# Mutating a minibinder against the Hpt protein from Afipia

Target, the Hpt protein from Afipia: MQFSIEQVPWMPSPPLVPMPMPLDLSYLRSMTLGDIRLEREVLEMFKAQTRDLLAQLAPRPENAAELAHTLKGSARAIGAFEVGEAAYALESGLREHSGFAAAFKQLRGSVDEAFAAIDAHLAGGNLSR

Starting minibinder: FMAAYRELLAILADSRGPAVAERTARRLEGPVREVMATPGPREAKRKGVPVLLEVRKEIFKPV

Structure prediction before any mutation:
Amino acid sequence: MQFSIEQVPWMPSPPLVPMPMPLDLSYLRSMTLGDIRLEREVLEMFKAQTRDLLAQLAPRPENAAELAHTLKGSARAIGAFEVGEAAYALESGLREHSGFAAAFKQLRGSVDEAFAAIDAHLAGGNLSR
Amino acid sequence: FMAAYRELLAILADSRGPAVAERTARRLEGPVREVMATPGPREAKRKGVPVLLEVRKEIFKPV
């Protein structure tokens, strides 16, 4: 029941808006010039930074909006656009002083999905090449 | 290369501020010029990868 159209492969109106893709591999590939080593390094850097930023965000620090802003930029740099959107929403809510808990929970969810996609991609990339 | 480099600099400017992006661009001006002067696409990519990584390191720096 989650995200599905009744007949997925033949729906005449697939979403024109961005699909919920935790990681846009085409974008990432283009932004790393197709270099697999750069791609892997960037994904590992993103994971490390994102873990750190979420840990700092959890207690809702005074600079939470700045942290969210940084995470938005980092996510956009690798093609994790759903994470970027969730970080943007968190940043916006902090400035309007509303909805931090819900926005942070949504951000963590999108990060979990992105990390799963990154791990799957890195595992596939580790297979002999 | 230039499209990716410009987009990453734009992300850096938005994320960390225009001063950081300008300082980074100034530091990388020589390396970028070298990439653009390199005639073979394979060798240009080889030289361009470290430049893109340097911009990405600035994006990923701790707050």
């Amino acid at each position: 029941m989650q995200f599905s159209i009744e007949q997925v492969p033949w729906m005449p109106s697939p979403p024109l808006v961005p699909m919920p893709m935790p990681l846009d591999l085409s974008y990432l590939r283009s932004m790393t010039l197709g270099d697999i080593r750069l791609e892997r390094e960037v994904l590992e850097m993103f994971k490390a930074q994102t873990r750190d930023l979420l840990a700092q965000l959890a207690p809702r620090p005074e600079n939470a909006a700045e942290l969210a802003h940084t995470l938005k930029g980092s996510a956009r740099a690798i093609g994790a656009f759903e994470v970027g959107e969730a970080a943007y929403a968190l940043e916006s809510g902090l400035r309007e002083h509303s909805g931090f808990a819900a926005a942070f929970k949504q951000l963590r969810g999108s990060v979990d999905e992105a990390f799963a996609a990154i791990d799957a991609h890195l595992a596939g990339g580790n297979l002999s090449r | 290369f230039m499209a990716a480099y410009r987009e990453l600099l734009a992300i850096l400017a938005d994320s960390r501020g225009p001063a950081v992006a300008e300082r980074t661009a100034r530091r990388l001006e020589g390396p970028v010029r070298e990439v653009m002067a390199t005639p073979g696409p394979r060798e240009a990519k080889r030289k361009g990868v470290p430049v893109l990584l340097e911009v990405r390191k600035e994006i990923f720096k701790p707050v």

All structures and statements about binding here come from computation, not from experiment.

## 1. Pro18Glu

Pro18Glu left the modelled interaction essentially unchanged. Neither proline nor glutamate at this position in the binder's helix 2 kept steady contact with the target, so the new charge had no evident partner. The starting design remained the parent.

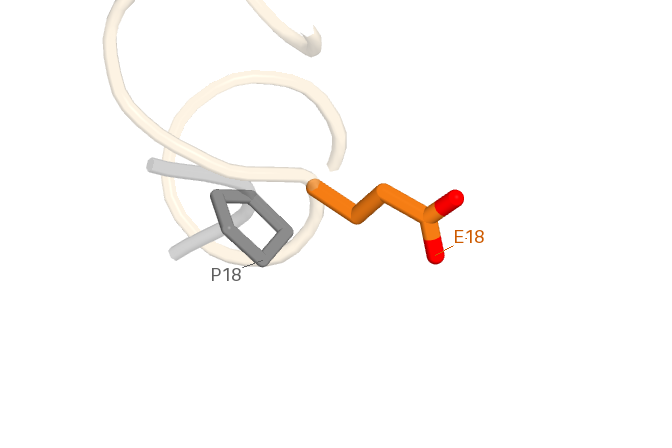
Pro18Glu, with the old side chain gray and the new one orange; target residues, blue in these close-ups, are too distant to appear. Dashes in these pictures mark polar contacts in a single prediction; the text goes by what most predictions agree on, which may be fewer bonds.

## 2. Arg23Glu + Gly40Asp

The Arg23Glu + Gly40Asp mutant performed about like the parent in silico and was not kept. Binder positions 23, in helix 2, and 40, in a loop, made no lasting target contact before or after, which probably explains why the added negative charge mattered little.

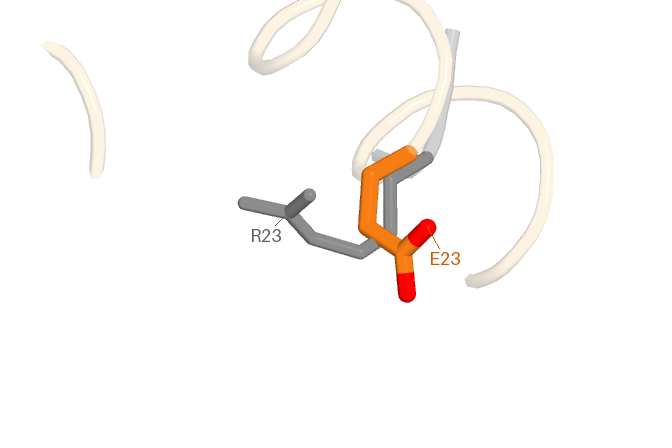
Arg23Glu, with no target residue near enough to draw.

## 3. Ala10Glu + Gly40Asp

With Ala10Glu + Gly40Asp, the modelled interaction held level, and the parent stayed. Neither the helix 1 position nor the loop position engaged the target in either form. Elsewhere, binder Val63 lost contact with target Glu66 at no apparent cost.

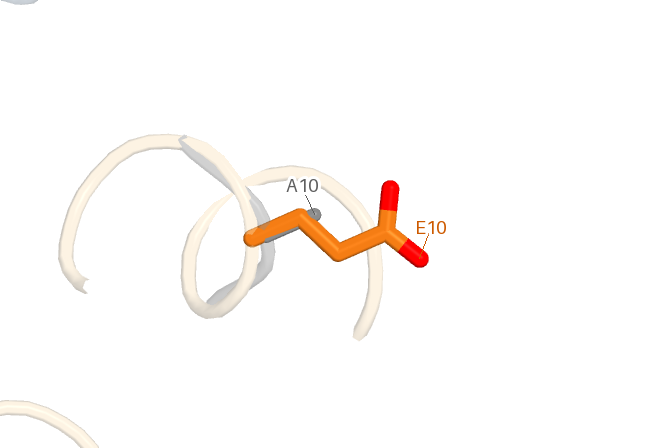
Ala10Glu, with no target residue in drawing range.

## 4. Leu53Tyr

Leu53Tyr made no appreciable difference in silico and was set aside. In the binder's helix 3, leucine had rested against target Leu38 and Glu41. Tyrosine kept Leu38 but exchanged Glu41 for Met45, apparently an even trade.

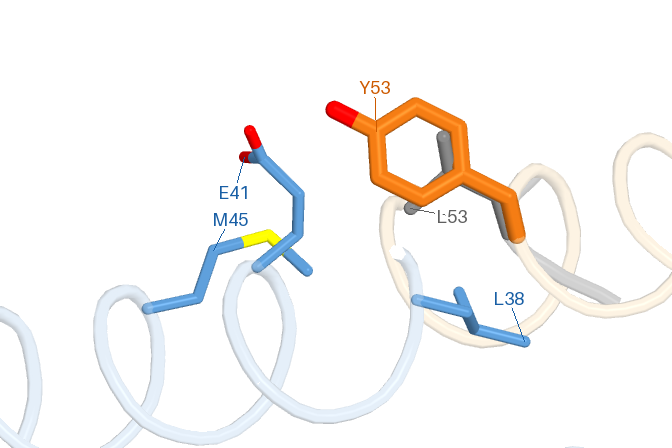
Leu53Tyr beside target Leu38, Glu41 and Met45.

## 5. Phe1Leu

Phe1Leu roughly matched the parent in silico and was not adopted. At the binder's N-terminus, phenylalanine had only grazed target Leu33, whereas leucine settled against it. At the other end, binder Val63 lost target Glu66, Leu67 and Thr70, so gain and loss may have cancelled.

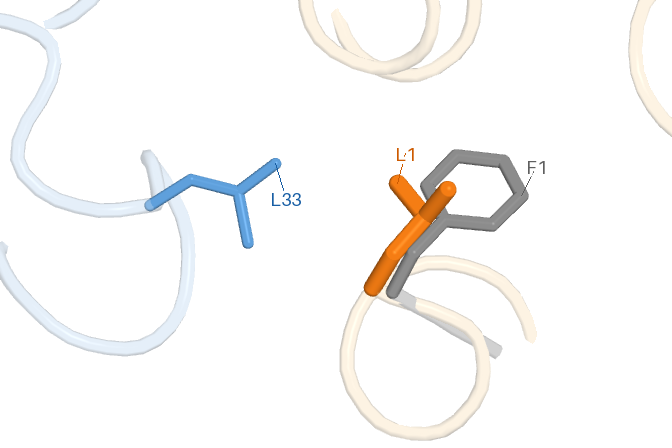
Phe1Leu beside target Leu33.

## 6. Arg56Phe

Arg56Phe made the modelled interaction much stronger. Arginine, in the binder's helix 3, had hydrogen-bonded to the backbone of target Met31 and Ala77 and touched Val42. Phenylalanine gave up those bonds and nestled among target Met31, Thr32, Val42 and Ala77. Binder Ile59 also gained a backbone hydrogen bond to target Gln49 and contact with Ser74.

Burying a charge costs favorable interactions with water, so this largely nonpolar site probably suited an aromatic ring better. The mutant became the parent.

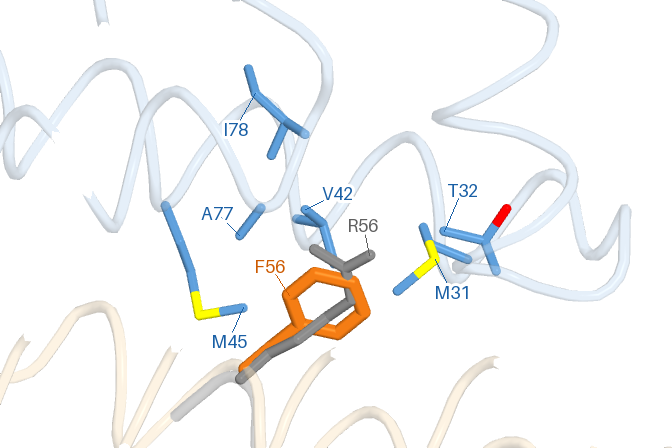
Arg56Phe among target Met31, Thr32, Val42, Met45, Ala77 and Ile78.

## 7. Ser15His + Phe60Tyr

Ser15His + Phe60Tyr underperformed in silico and was dropped. In the binder's helix 1, serine had skimmed target His69, Thr70 and Gly73; histidine lay against the latter two and hydrogen-bonded to the Thr70 backbone. In helix 3, tyrosine kept phenylalanine's contacts and added a bond to the backbone of target Ser74.

However, binder Glu7 lost its hydrogen bond to target Tyr27, and binder Ile59 lost target Gln49 and Ser74. Those losses may have outweighed the new bonds, though neither mutation can be blamed alone.

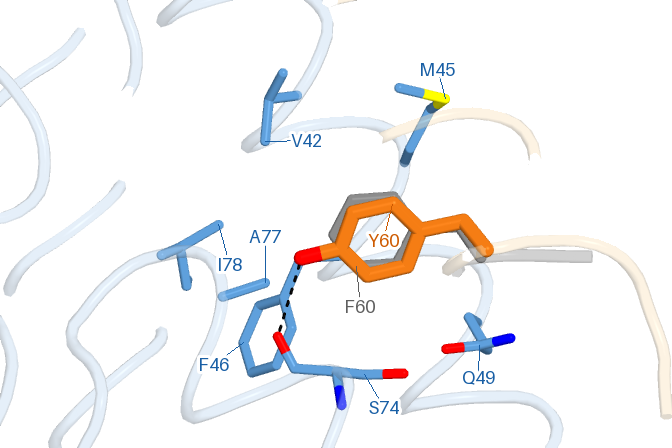
Phe60Tyr among target Val42, Met45, Phe46, Gln49, Ser74, Ala77 and Ile78.

## 8. Phe56Val

The modelled interaction became far weaker with Phe56Val. Valine reached only target Val42, abandoning Met31, Thr32 and Ala77, and binder Ile59 again lost target Gln49 and Ser74. Being nonpolar was evidently not enough: the site seemed to need bulk and reach as well. Phenylalanine stayed.

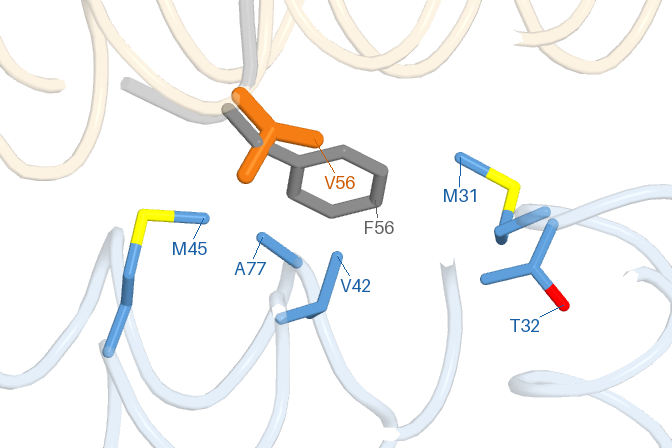
Phe56Val among target Met31, Thr32, Val42, Met45 and Ala77.

## 9. Ser15Asp

Ser15Asp weakened the modelled interaction and was discarded. Where serine had brushed the target, aspartate touched target Gly73 and bonded through its own backbone to His69. Binder Ile59 lost its hydrogen bond to target Gln49, and binder Phe60 its packing against that residue. A carboxylate near the surface without a salt bridge may have been costly too.

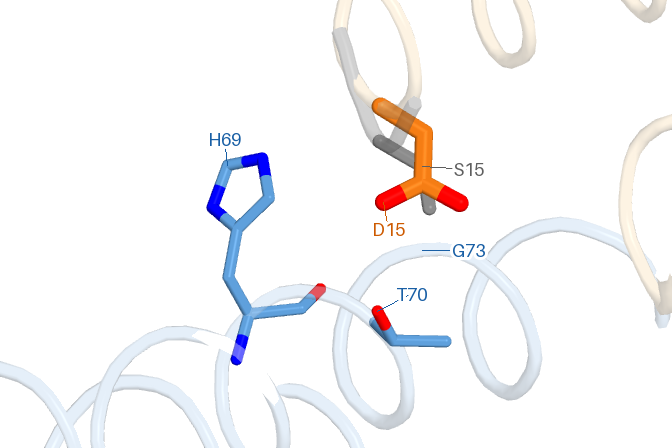
Ser15Asp near target His69, Thr70 and Gly73.

## 10. Lys45Gln + Val49Ile

Lys45Gln + Val49Ile outperformed the parent in silico and replaced it. Both positions lie in the binder's helix 3. Glutamine preserved lysine's contact with target Leu33 and its hydrogen bond to that residue's backbone. Isoleucine retained valine's contacts with target Asp35 and Leu38 and also reached Leu33.

Fuller coverage of this target loop could explain the gain, as could a neutral hydrogen-bond donor in place of a charged one. The two contributions were never separated.

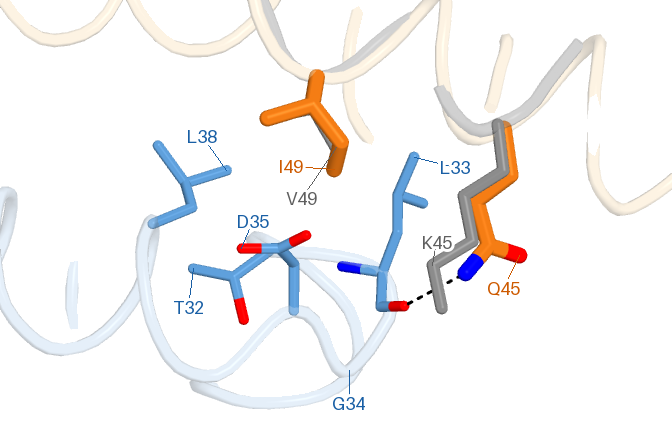
Lys45Gln + Val49Ile beside target Thr32, Leu33, Gly34, Asp35 and Leu38.

## 11. Phe60Val

Phe60Val gave a weaker modelled interaction, so the parent stood. Valine still touched target Met45, Phe46 and Gln49, but lost Val42, Ser74 and the backbone hydrogen bond to Gln49. Binder Ile59 switched its backbone bond from target Gln49 to Ser74, and binder Phe56 picked up target Leu38. These adjustments apparently could not make up for an underfilled pocket.

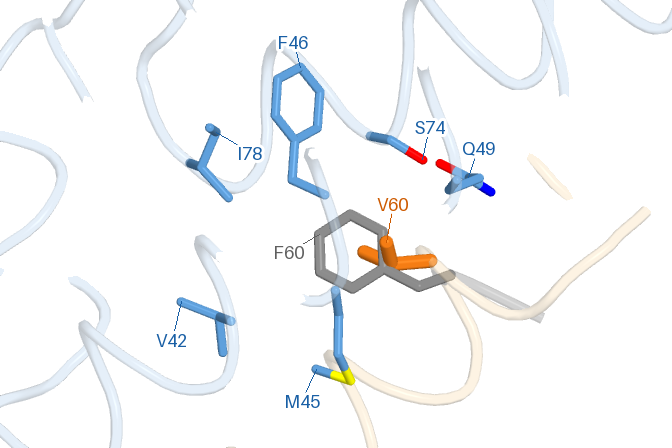
Phe60Val among target Val42, Met45, Phe46, Gln49, Ser74 and Ile78.

## 12. Gln45Met

In silico, Gln45Met underperformed and was not retained. Methionine still lay against target Leu33 but, lacking a side-chain donor, lost the hydrogen bond to its backbone. Since the two side chains are similar in size, the missing bond was the likely cause.

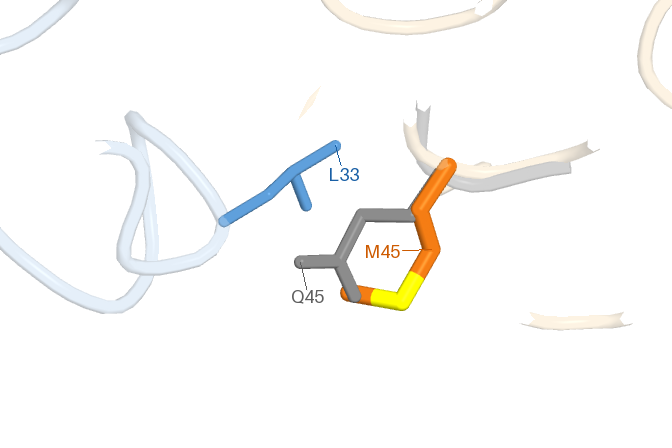
Gln45Met beside target Leu33.

## 13. Phe1Tyr

With Phe1Tyr the modelled interaction got weaker, and phenylalanine was kept. In this parent, binder Phe1 rested against target Leu33, and tyrosine did likewise, while binder Leu52 gained target Leu38. The contacts did not account for the decline.

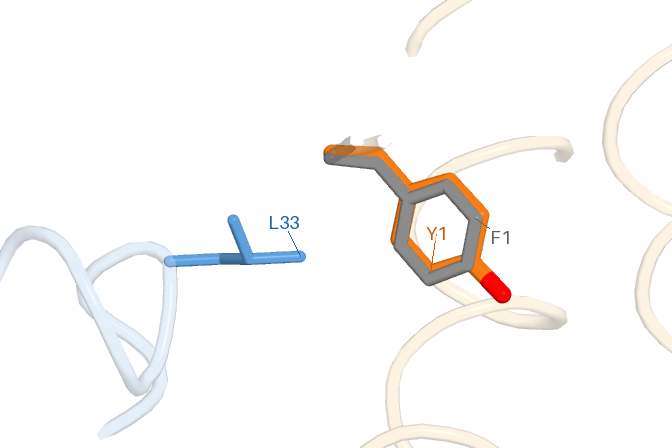
Phe1Tyr beside target Leu33.

## 14. Val63Ile

Val63Ile ran about even with the parent in silico and was not taken forward. At the binder's C-terminus, both side chains met target Glu66, Leu67 and Thr70, so the extra carbon found no new partner. Binder Lys57 lost target Met45, and binder Ile59 its bond to target Gln49, without a clear penalty.

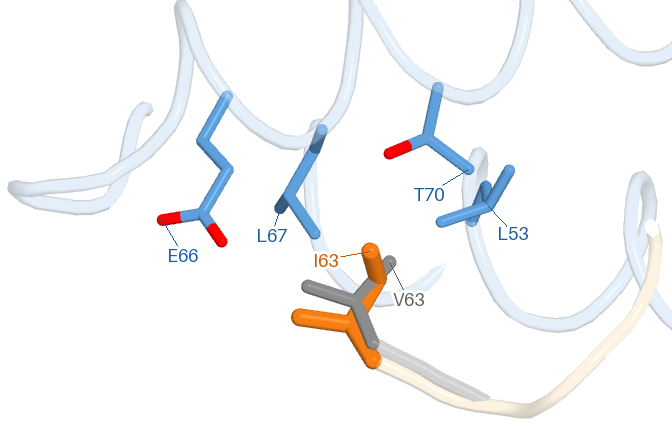
Val63Ile near target Leu53, Glu66, Leu67 and Thr70.

## 15. Gln45Phe

Gln45Phe underperformed by a wide margin in silico and was rejected. The ring touched target Leu33 but could not replace glutamine's hydrogen bond, and binder Lys57 lost target Met45. Rigid bulk may have added to the penalty, although the contacts did not show why it was so large.

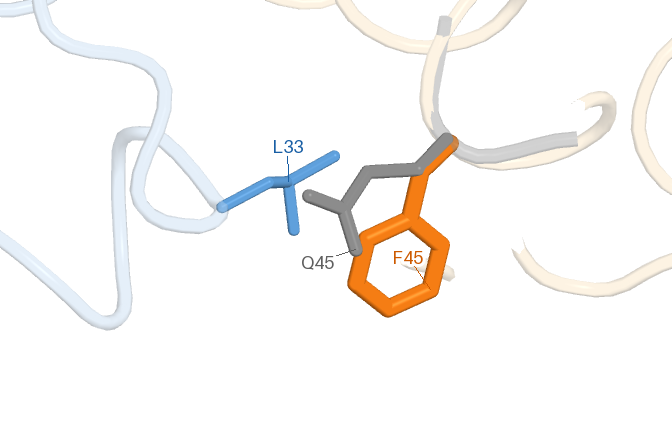
Gln45Phe beside target Leu33.

## 16. Lys61His

The modelled interaction weakened with Lys61His, leaving the parent in place. In the binder's C-terminal loop, lysine's backbone had hydrogen-bonded to target Gln49, which histidine scarcely reached. Binder Ile59 also lost target Gln49 and Ser74, and binder Val63 lost target Leu67. This suggested that the side chain influenced how the whole tail lay.

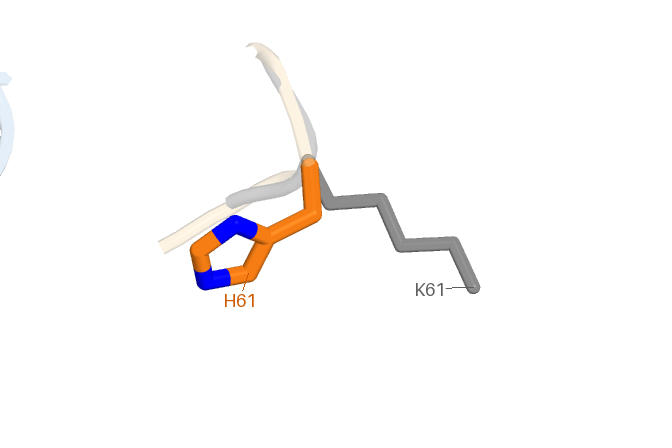
Lys61His, with no target residue close enough to show.

## 17. Ile11Leu

Ile11Leu neither strengthened nor weakened the modelled interaction appreciably, and isoleucine stayed. In the binder's helix 1, leucine kept isoleucine's contacts with target Arg76 and Ala77 but not Gly73. Binder Asp14 lost its salt bridge to target Arg76, suggesting that this ion pair was dispensable here.

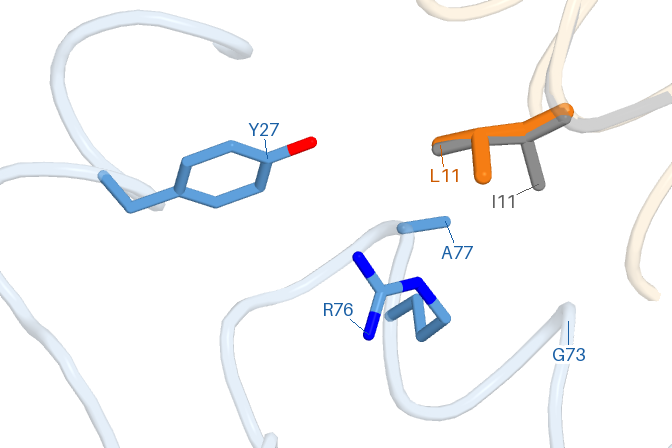
Ile11Leu near target Tyr27, Gly73, Arg76 and Ala77.

## 18. Gln45Ile

Gln45Ile underperformed in silico and was not kept. Like methionine and phenylalanine, isoleucine touched target Leu33 without bonding to its backbone, again pointing to the need for a donor. Binder Lys57 also lost target Met45, and binder Ile59 its bond to target Gln49.

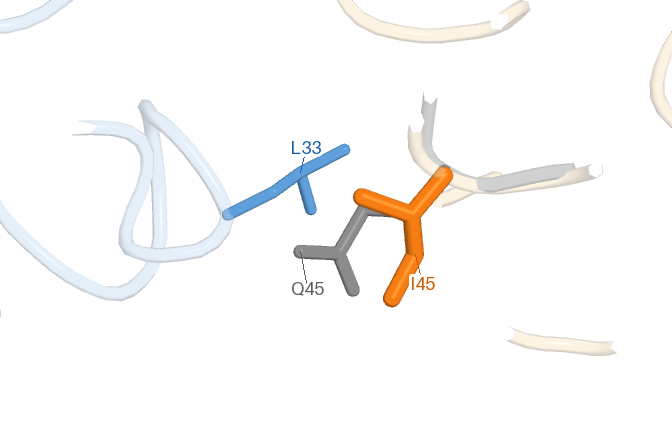
Gln45Ile beside target Leu33.

## What the predictions favor

The best design carried Lys45Gln + Val49Ile + Arg56Phe. It far outperformed the starting design in silico, and its interface was predicted with confidence.

Final sequence: FMAAYRELLAILADSRGPAVAERTARRLEGPVREVMATPGPREAQRKGIPVLLEVFKEIFKPV

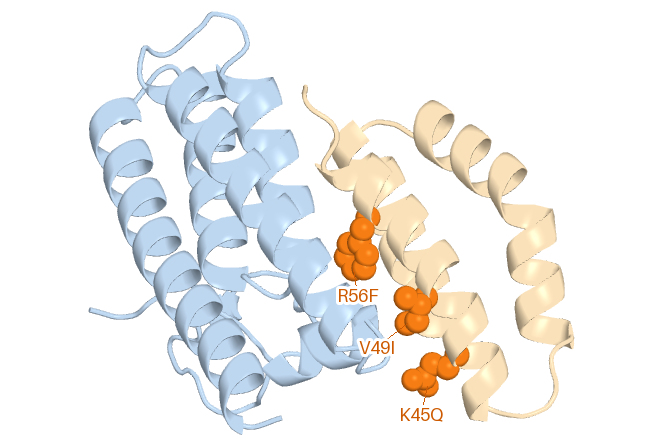
The final complex, with the target pale blue, the binder pale orange and the side chains that differ from the start as orange spheres.

The predictions favor large aromatic side chains at binder positions 56 and 60: one phenylalanine among target Met31, Thr32, Val42 and Ala77, and another against Val42, Met45, Phe46, Gln49 and Ser74. Avoid valine at either position and arginine at 56.

At the target's Leu33 loop, they favor a hydrogen-bond donor at binder position 45, with glutamine there accompanied by isoleucine at 49. Nonpolar replacements at 45 all weakened the modelled interaction. They also favor keeping binder Lys61 rather than histidine, with the backbone of binder residues 59 to 61 bonded to target Gln49.

Binder helix 1 covered target Met31 and Ala77, and accepted either isoleucine or leucine at position 11. Aspartate at binder position 15 and tyrosine at 1 are best avoided, while positions 53 and 63 tolerated the larger side chains tried. Acidic residues placed away from the interface brought no predicted benefit.